# Designing a minibinder against an AraC-type ligand-binding domain

A protein surface that mixes exposed backbone, oily side chains and charges poses an awkward chemical problem. Covering the oily groups is favorable, but every polar group stripped of water needs a new partner. The site in this study, on the ligand-binding domain of an AraC-type helix-turn-helix transcription regulator from Pseudonocardiaceae, presented that mixture across its strands and loops.

Target sequence: MASRDRCNRSNTEYSGELPRDVGVRRLVSLGPERFHADMRHVDLGEGVQLSAISWGTAIEMETEPLPGRYLMTVPLAGEVMVNVGGTDVTADTGCAVIIGTEDETTQRWSADAAAIWLHLGRTAVEEEARHIARAEERAVSLPARRPVHLAPSLDLTRGDGQEWRAALQRLVDLLEERYSVESIPPHRLTALRRDVVAGLVRAAWRP

Starting minibinder, 74 residues long: MKKTLISLFLFRYYHSNGDIQYYLFDLDEDGELVPIGSGVYNPEKEEFLPLEFNDDYEFYFDPEERRLYAIRKE

Modelled complex:
Amino acid sequence: MASRDRCNRSNTEYSGELPRDVGVRRLVSLGPERFHADMRHVDLGEGVQLSAISWGTAIEMETEPLPGRYLMTVPLAGEVMVNVGGTDVTADTGCAVIIGTEDETTQRWSADAAAIWLHLGRTAVEEEARHIARAEERAVSLPARRPVHLAPSLDLTRGDGQEWRAALQRLVDLLEERYSVESIPPHRLTALRRDVVAGLVRAAWRP
Amino acid sequence: MKKTLISLFLFRYYHSNGDIQYYLFDLDEDGELVPIGSGVYNPEKEEFLPLEFNDDYEFYFDPEERRLYAIRKE
Repeated sequence: MASRDRCNRSNTEYSGELPRDVGVRRLVSLGPERFHADMRHVDLGEGVQLSAISWGTAIEMETEPLPGRYLMTVPLAGEVMVNVGGTDVTADTGCAVIIGTEDETTQRWSADAAAIWLHLGRTAVEEEARHIARAEERAVSLPARRPVHLAPSLDLTRGDGQEWRAALQRLVDLLEERYSVESIPPHRLTALRRDVVAGLVRAAWRP
Repeated sequence: MKKTLISLFLFRYYHSNGDIQYYLFDLDEDGELVPIGSGVYNPEKEEFLPLEFNDDYEFYFDPEERRLYAIRKE
């Protein structure tokens, strides 16, 4: 609860480097428009972080793995072409790309691209997978093992992917009402976080 | 001597506590964005805190425009 506000009183240190939740190793402006990036970020607790990002121009970037986190790129406009672990994915409003915890990427964003970045901690994803398996009550032999392997892309226009996108939208809509995270009733935030994590696992998990 | 005011390659990061963090870039010979400085603006206190400024540049922050600028030193 109290950690949603990144502002620890004694910790006013901001790194001069781009935040780790960006993960960028190399960034190139493809122009000719002016590079003018805007990123809004919120930590929702329980391993869930959400950002909105746009660049103002076409860009190319390389990213390093984000240790222990999955990153979903969900375009709101334009296209994002991503090579994730040797697999090419084109994300747009109908298709998200999922970057696993150990994946490096190269990416190309169209000039009009804007997207949601959803970070999910590995623990949150694994716990949800166990919860789902337990709720089925079958002799599901889910080894204490890991990792949870997610598909590199997700169709958002139908089925479980559409349901996941709707769950994400409900969370986004709540945040856009300009609530501070602290003003959100905890049970409501918990339910929305759970819906987003559970929906992703249901839609993208490759057991 | 040609001094160019650098403000075209600006990244603004909006923290959930309301602070705005700025990252300013220059270009290298290959056209890649190279970070040259960063700082944080607290809009409630109207205070700008520089974090890392490359010594080859002089930096200026405009609170009305909410932009970070730089000039390359000779």

All structures and binding outcomes here were predicted by a model, and experiments might show something different. Each variant was built on and compared with the baseline, meaning the best design up to that point. The starting minibinder was the first baseline.

1. The verdict on changing binder Leu10 to Phe and Leu51 to Gln was reduced predicted binding. Leu10 had formed a backbone hydrogen bond with target Ala37, while Leu51 had rested against target Tyr14 and Gly16. The variant could not be placed reliably, so its new contacts were unknown. A polar glutamine may have suited that target loop less well than leucine, but either replacement could have been responsible.

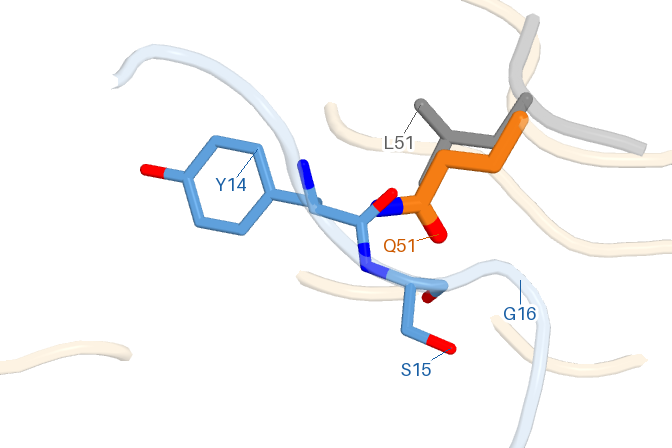
Binder Leu51 to Gln, overlaid on the baseline pose near target Tyr14, Ser15 and Gly16, with the old side chain gray, the new one orange and target residues blue. Dashes in these pictures mark polar contacts in a single prediction; only those that persist from model to model count as bonds in the text.

2. In the variant taking binder Phe9 to Asn and Tyr14 to Phe, the modelled interaction with the target was greatly strengthened. Asn9 still touched target Phe35. Phe14, lacking tyrosine's hydroxyl, kept the backbone bonds to target Met39 and His41 and lay against Asp38 and Arg40, though no longer against Met39. Binder Gly31 also gained a backbone bond to target Ser29. These modest changes did not fully explain so large a gain. Both replacements entered the baseline.

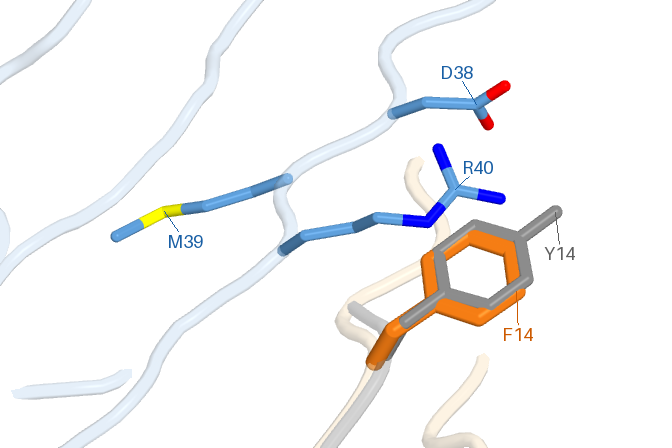
Binder Tyr14 to Phe beside target Asp38, Met39 and Arg40.

3. Were binder Arg12 to Asn and Phe14 to Arg adopted, the target was expected to be held more weakly. The salt bridge with target Asp38 moved from position 12 to the new Arg14, and Asn12 hydrogen-bonded to target His36. However, position 14 lost its backbone bond to target His41, and binder Ser38 lost its bond to target Gly16. Relocating the positive charge apparently did not make up for what was disturbed.

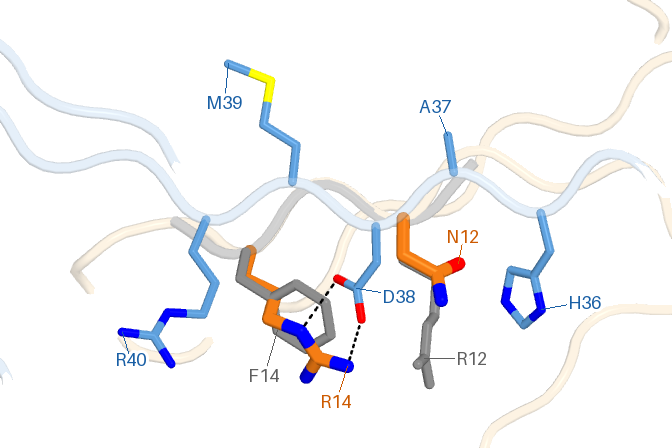
Binder Arg12 to Asn and Phe14 to Arg along target His36 through Arg40.

4. Bearing the replacements Phe11 to Asp and Arg12 to Ala, the binder was predicted to bind far less strongly. Phe11 had nestled among target Leu18, Phe35, Ala37, Met39, Ile53 and Trp55, and Arg12 had paired with target Asp38. No dependable arrangement emerged for the variant. Burying a carboxylate in such an oily patch would probably be costly, and alanine could not supply the salt bridge.

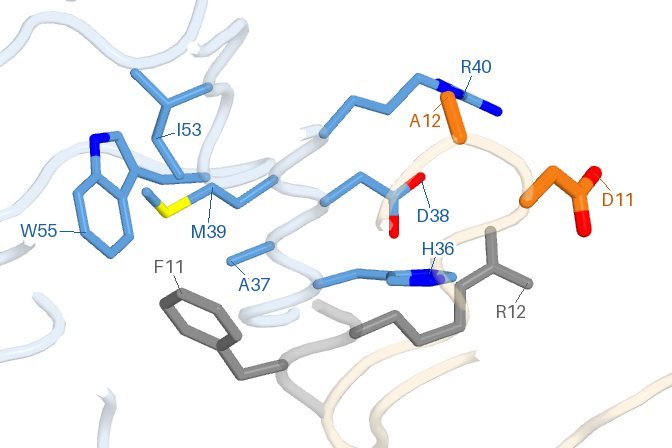
Binder Phe11 to Asp and Arg12 to Ala, overlaid on the baseline pose near target Ala37, Asp38, Met39, Ile53 and Trp55.

5. The call for binder Phe11 to Ile and Tyr13 to Thr was that computed binding went sharply down. Ile11 reached only Phe35 and Trp55 of the target's hydrophobic patch. Thr13 stayed against target Met39 but gave up tyrosine's contacts with Pro19 and His41 and its hydrogen bond to Asp21. Both new residues generally suit strands, so the loss more likely came from their shorter reach.

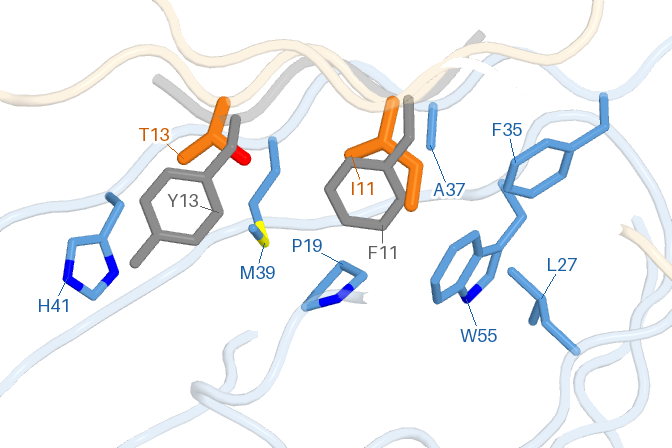
Binder Phe11 to Ile and Tyr13 to Thr among target Pro19, Phe35, Met39, His41 and Trp55.

6. For binder Leu8 to Tyr and Leu33 to Phe, the predicted verdict was greatly reduced binding. Locally, Tyr8 added a hydrogen bond to target Arg34, and Phe33 added contact with target Val28. Yet binder Asn9 and Phe11 both came away from target Phe35, and binder Gly31 lost its bond to target Ser29. The larger rings may have made their own contacts at their neighbors' expense.

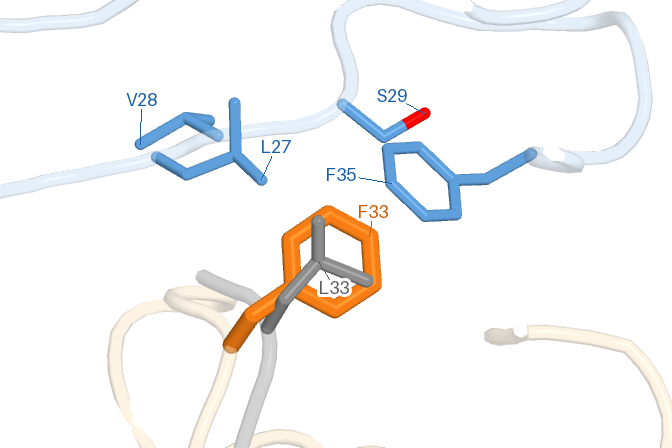
Binder Leu33 to Phe beside target Leu27, Val28, Ser29 and Phe35.

7. In the variant with binder Arg12 to Pro and His15 to Asn, the modelled interaction was severely weakened. Besides its salt bridge, Arg12 had made backbone bonds with target Ala37 and Met39, while His15 had leaned on target Tyr14. The variant's position on the target was uncertain. Proline lacks the amide hydrogen used in strand pairing, which made it a plausible cause, though it was not tested alone.

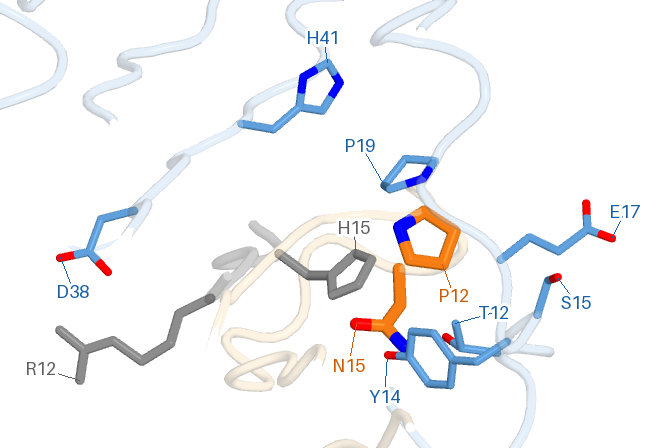
Binder Arg12 to Pro and His15 to Asn, overlaid on the baseline pose near target Tyr14, Asp38 and His41.

8. Had binder Phe14 to Arg and Leu33 to Ile been adopted, the predicted hold on the target would have been much weaker. Arg14 kept the backbone bonds and formed a salt bridge with target Asp38, while Ile33 lost leucine's contact with target Ser29. Binder Ser38 and Leu51 also lost interactions with target Gly16. As in variant 3, arginine at position 14 came with a loosening at that loop, suggesting a cost beyond its immediate surroundings.

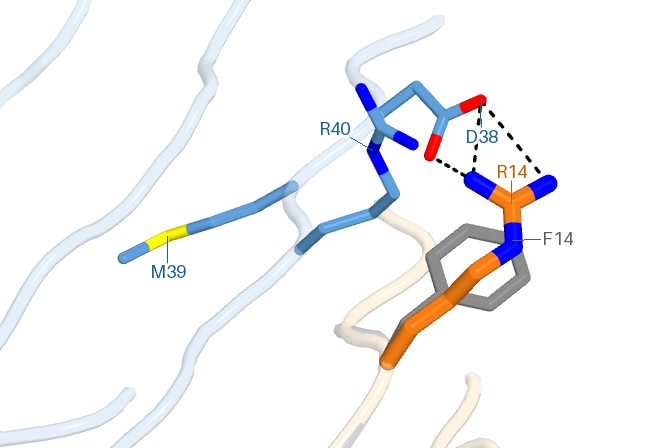
Binder Phe14 to Arg beside target Asp38, Met39 and Arg40.

9. Carrying Phe14 to Gln and Replacement Asp19 to Ser, the binder was computed to bind much less strongly. Gln14 retained the backbone pairing but no longer lay against target Asp38. Asp19 had formed a salt bridge with target Arg9 and a hydrogen bond with target Tyr14, whereas Ser19 found no lasting partner. The binder shifted, and its His15 and Asn17 also lost their interactions with target Tyr14. Asp19 may have helped organize this polar cluster.

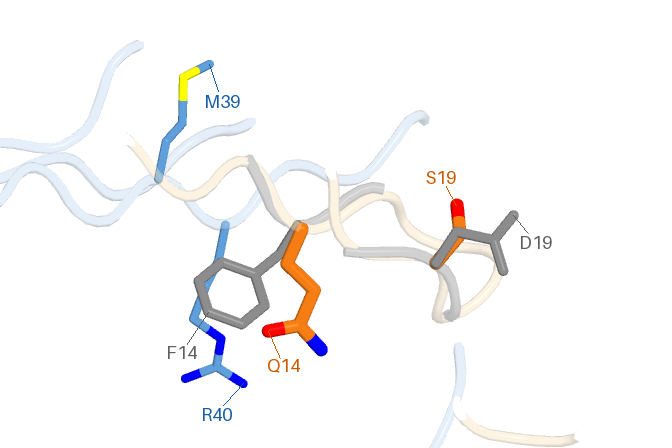
Binder Phe14 to Gln and Asp19 to Ser near target Met39 and Arg40, with the old binder overlaid on the new pose.

10. For binder Asn17 to Gln alone, the call was that predicted binding fell steeply. From its loop, Asn17 had touched target Arg9 and hydrogen-bonded to target Tyr14. With glutamine there was no trustworthy complex to inspect. Since glutamine offers the same amide on a chain one carbon longer, the site seemed to depend on exactly where that amide sat.

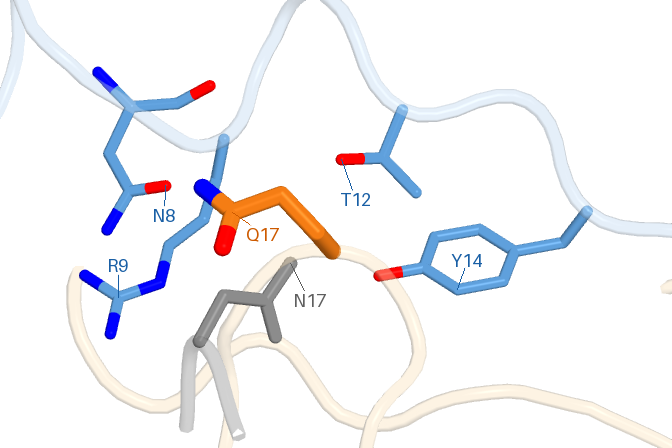
Binder Asn17 to Gln, overlaid on the baseline pose near target Asn8, Arg9, Thr12 and Tyr14.

11. The verdict on binder Leu8 to Ala and Asn17 to Lys was a large loss of expected binding. Leu8 had lain against target Arg34, and Asn17 against target Arg9. Again the binder could not be positioned with confidence. Lysine might have been repelled by Arg9, but the neutral glutamine had also fared badly, so excess length was a simpler reading for position 17. Alanine's share was unknown.

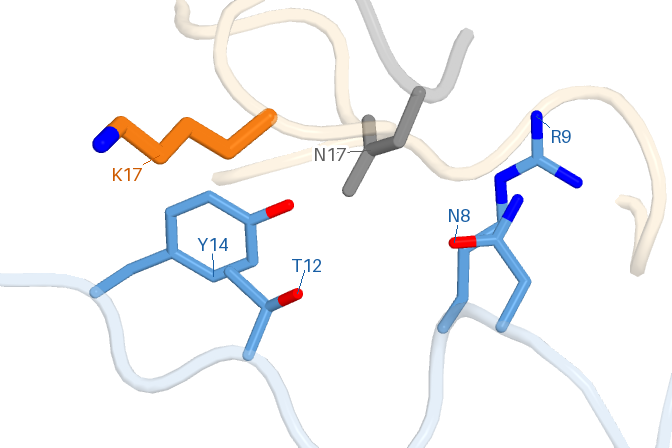
Binder Asn17 to Lys, overlaid on the baseline pose near target Asn8, Arg9, Thr12 and Tyr14.

12. In the binder Gln21 to Arg variant, the computed interaction was greatly weakened. Gln21, on the second strand, had hydrogen-bonded to the backbone of target Ser15. Arg21 made no persistent contact, and the binder adopted a different pose. A compact, neutral amide probably fitted against this loop in a way that a long, charged side chain could not.

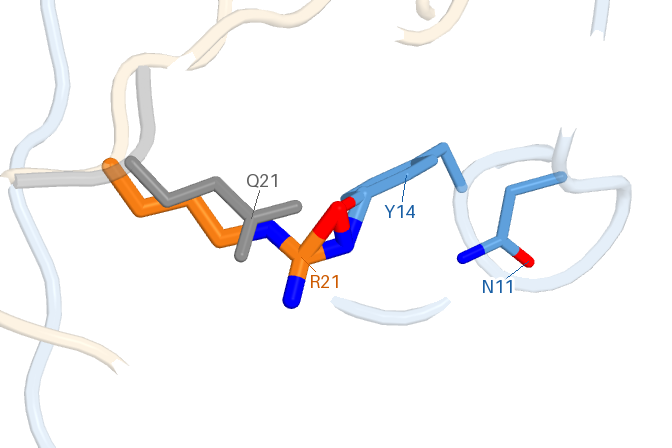
Binder Gln21 to Arg near target Asn11 and Tyr14, with the old binder overlaid on the new pose.

13. With binder Leu8 to Glu and Asp26 to Glu in place, the target was expected to be held more tightly. Glu8 preserved leucine's contact with target Arg34 and added a salt bridge to it. Position 26 had no regular contact with the target before or after. The new charge pair was therefore the likelier explanation, although the replacements were not separated. Both were carried into the baseline.

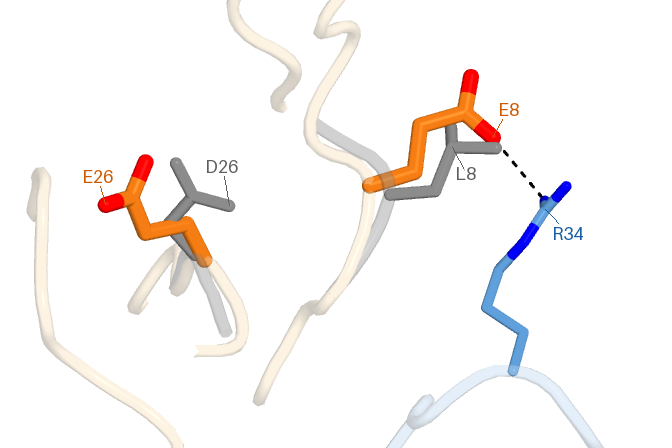
Binder Leu8 to Glu and Asp26 to Glu, with target Arg34.

14. Bearing Leu33 to Val and Asn42 to Ser, the binder was predicted to bind less strongly. Val33 kept the backbone bond to target Leu27 but fell short of Ser29, and position 42 remained outside the interface. Binder Phe11 lost target Phe35 and binder Ser16 lost target Val42, while new contacts formed with target His36 and Ser29. The smaller valine may have unsettled the packing around Phe35.

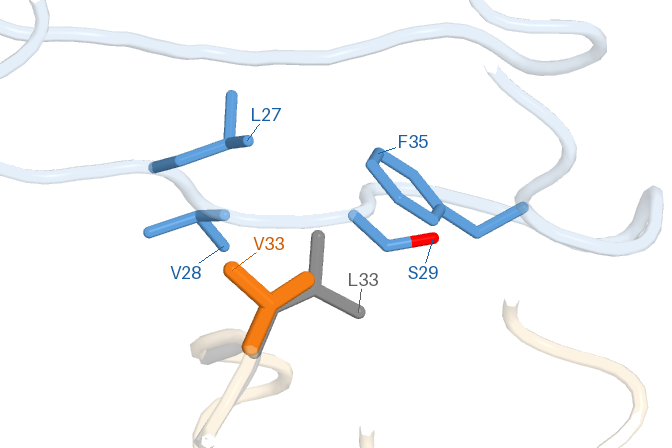
Binder Leu33 to Val beside target Leu27, Val28, Ser29 and Phe35.

15. The call for binder Glu8 to Asp was that modelled binding went up. Both acids lay against target Arg34 and formed a salt bridge with it, and the added contact came elsewhere, between binder Gln21 and target Tyr14. A shorter side chain may have sacrificed less freedom in making the same bridge, but the contacts did not settle the reason. Asp8 joined the baseline.

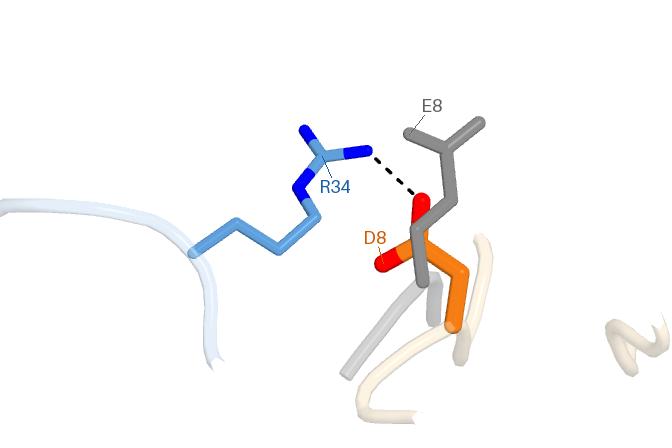
Binder Glu8 to Asp beside target Arg34.

16. The verdict on binder Phe14 to Pro and His15 to Asp was drastically reduced predicted binding. Phe14 had paired with the backbone of target Met39 and His41, and His15 had touched target Tyr14. Neither new residue engaged the target consistently, and the binder sat differently. As in variant 7, proline probably disrupted the strand pairing, though the added charge could also have contributed.

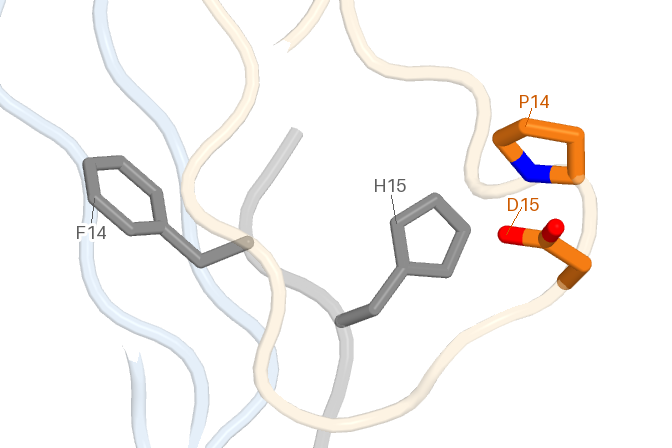
Binder Phe14 to Pro and His15 to Asp, with the old binder overlaid on the new pose.

The best design overall was variant 15, which differed from the start by Leu8 to Asp, Phe9 to Asn, Tyr14 to Phe and Asp26 to Glu. Its interface was modelled with confidence, and its predicted binding was far better than that of the starting minibinder.

Final sequence: MKKTLISDNLFRYFHSNGDIQYYLFELDEDGELVPIGSGVYNPEKEEFLPLEFNDDYEFYFDPEERRLYAIRKE

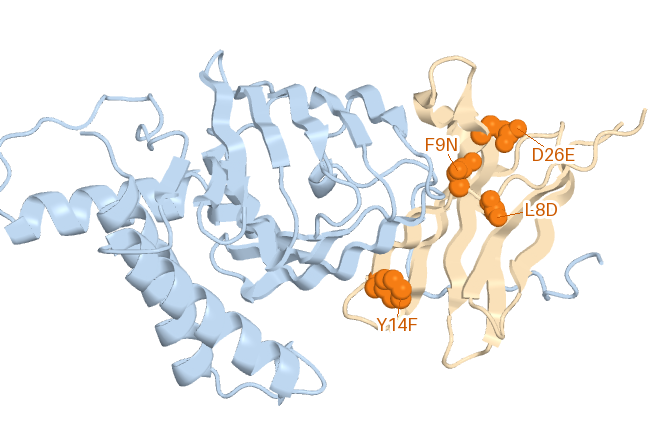
The whole final complex, with the target pale blue, the binder pale orange and side chains that differ from the start as orange spheres.

For this target, the predictions favored a binder whose first strand paired, through positions 10, 12 and 14, with the target backbone from Phe35 to His41. On that strand they favored Phe11 for the hydrophobic patch, Tyr13 to reach target Pro19 and Asp21, Arg12 opposite target Asp38, and Phe14 against target Asp38 and Arg40. These preferences came from paired replacements, so their individual weights remained uncertain.

Around the strand, the predictions favored an acid at binder position 8 facing target Arg34, preferably Asp, and a leucine at position 33 against target Leu27 and Phe35. The target loop around Tyr14 and Ser15 was best served by binder His15, Asn17, Asp19 and Gln21, with single replacements giving the clearest evidence for Asn17 and Gln21.

The predictions argued against proline in the pairing strand, smaller or charged residues at position 11, longer side chains at 17 and 21, and arginine at 14. Variants with an aromatic or beta-branched residue at 33 also fell behind. A new salt bridge or hydrogen bond was not enough in variants that gave up contacts elsewhere.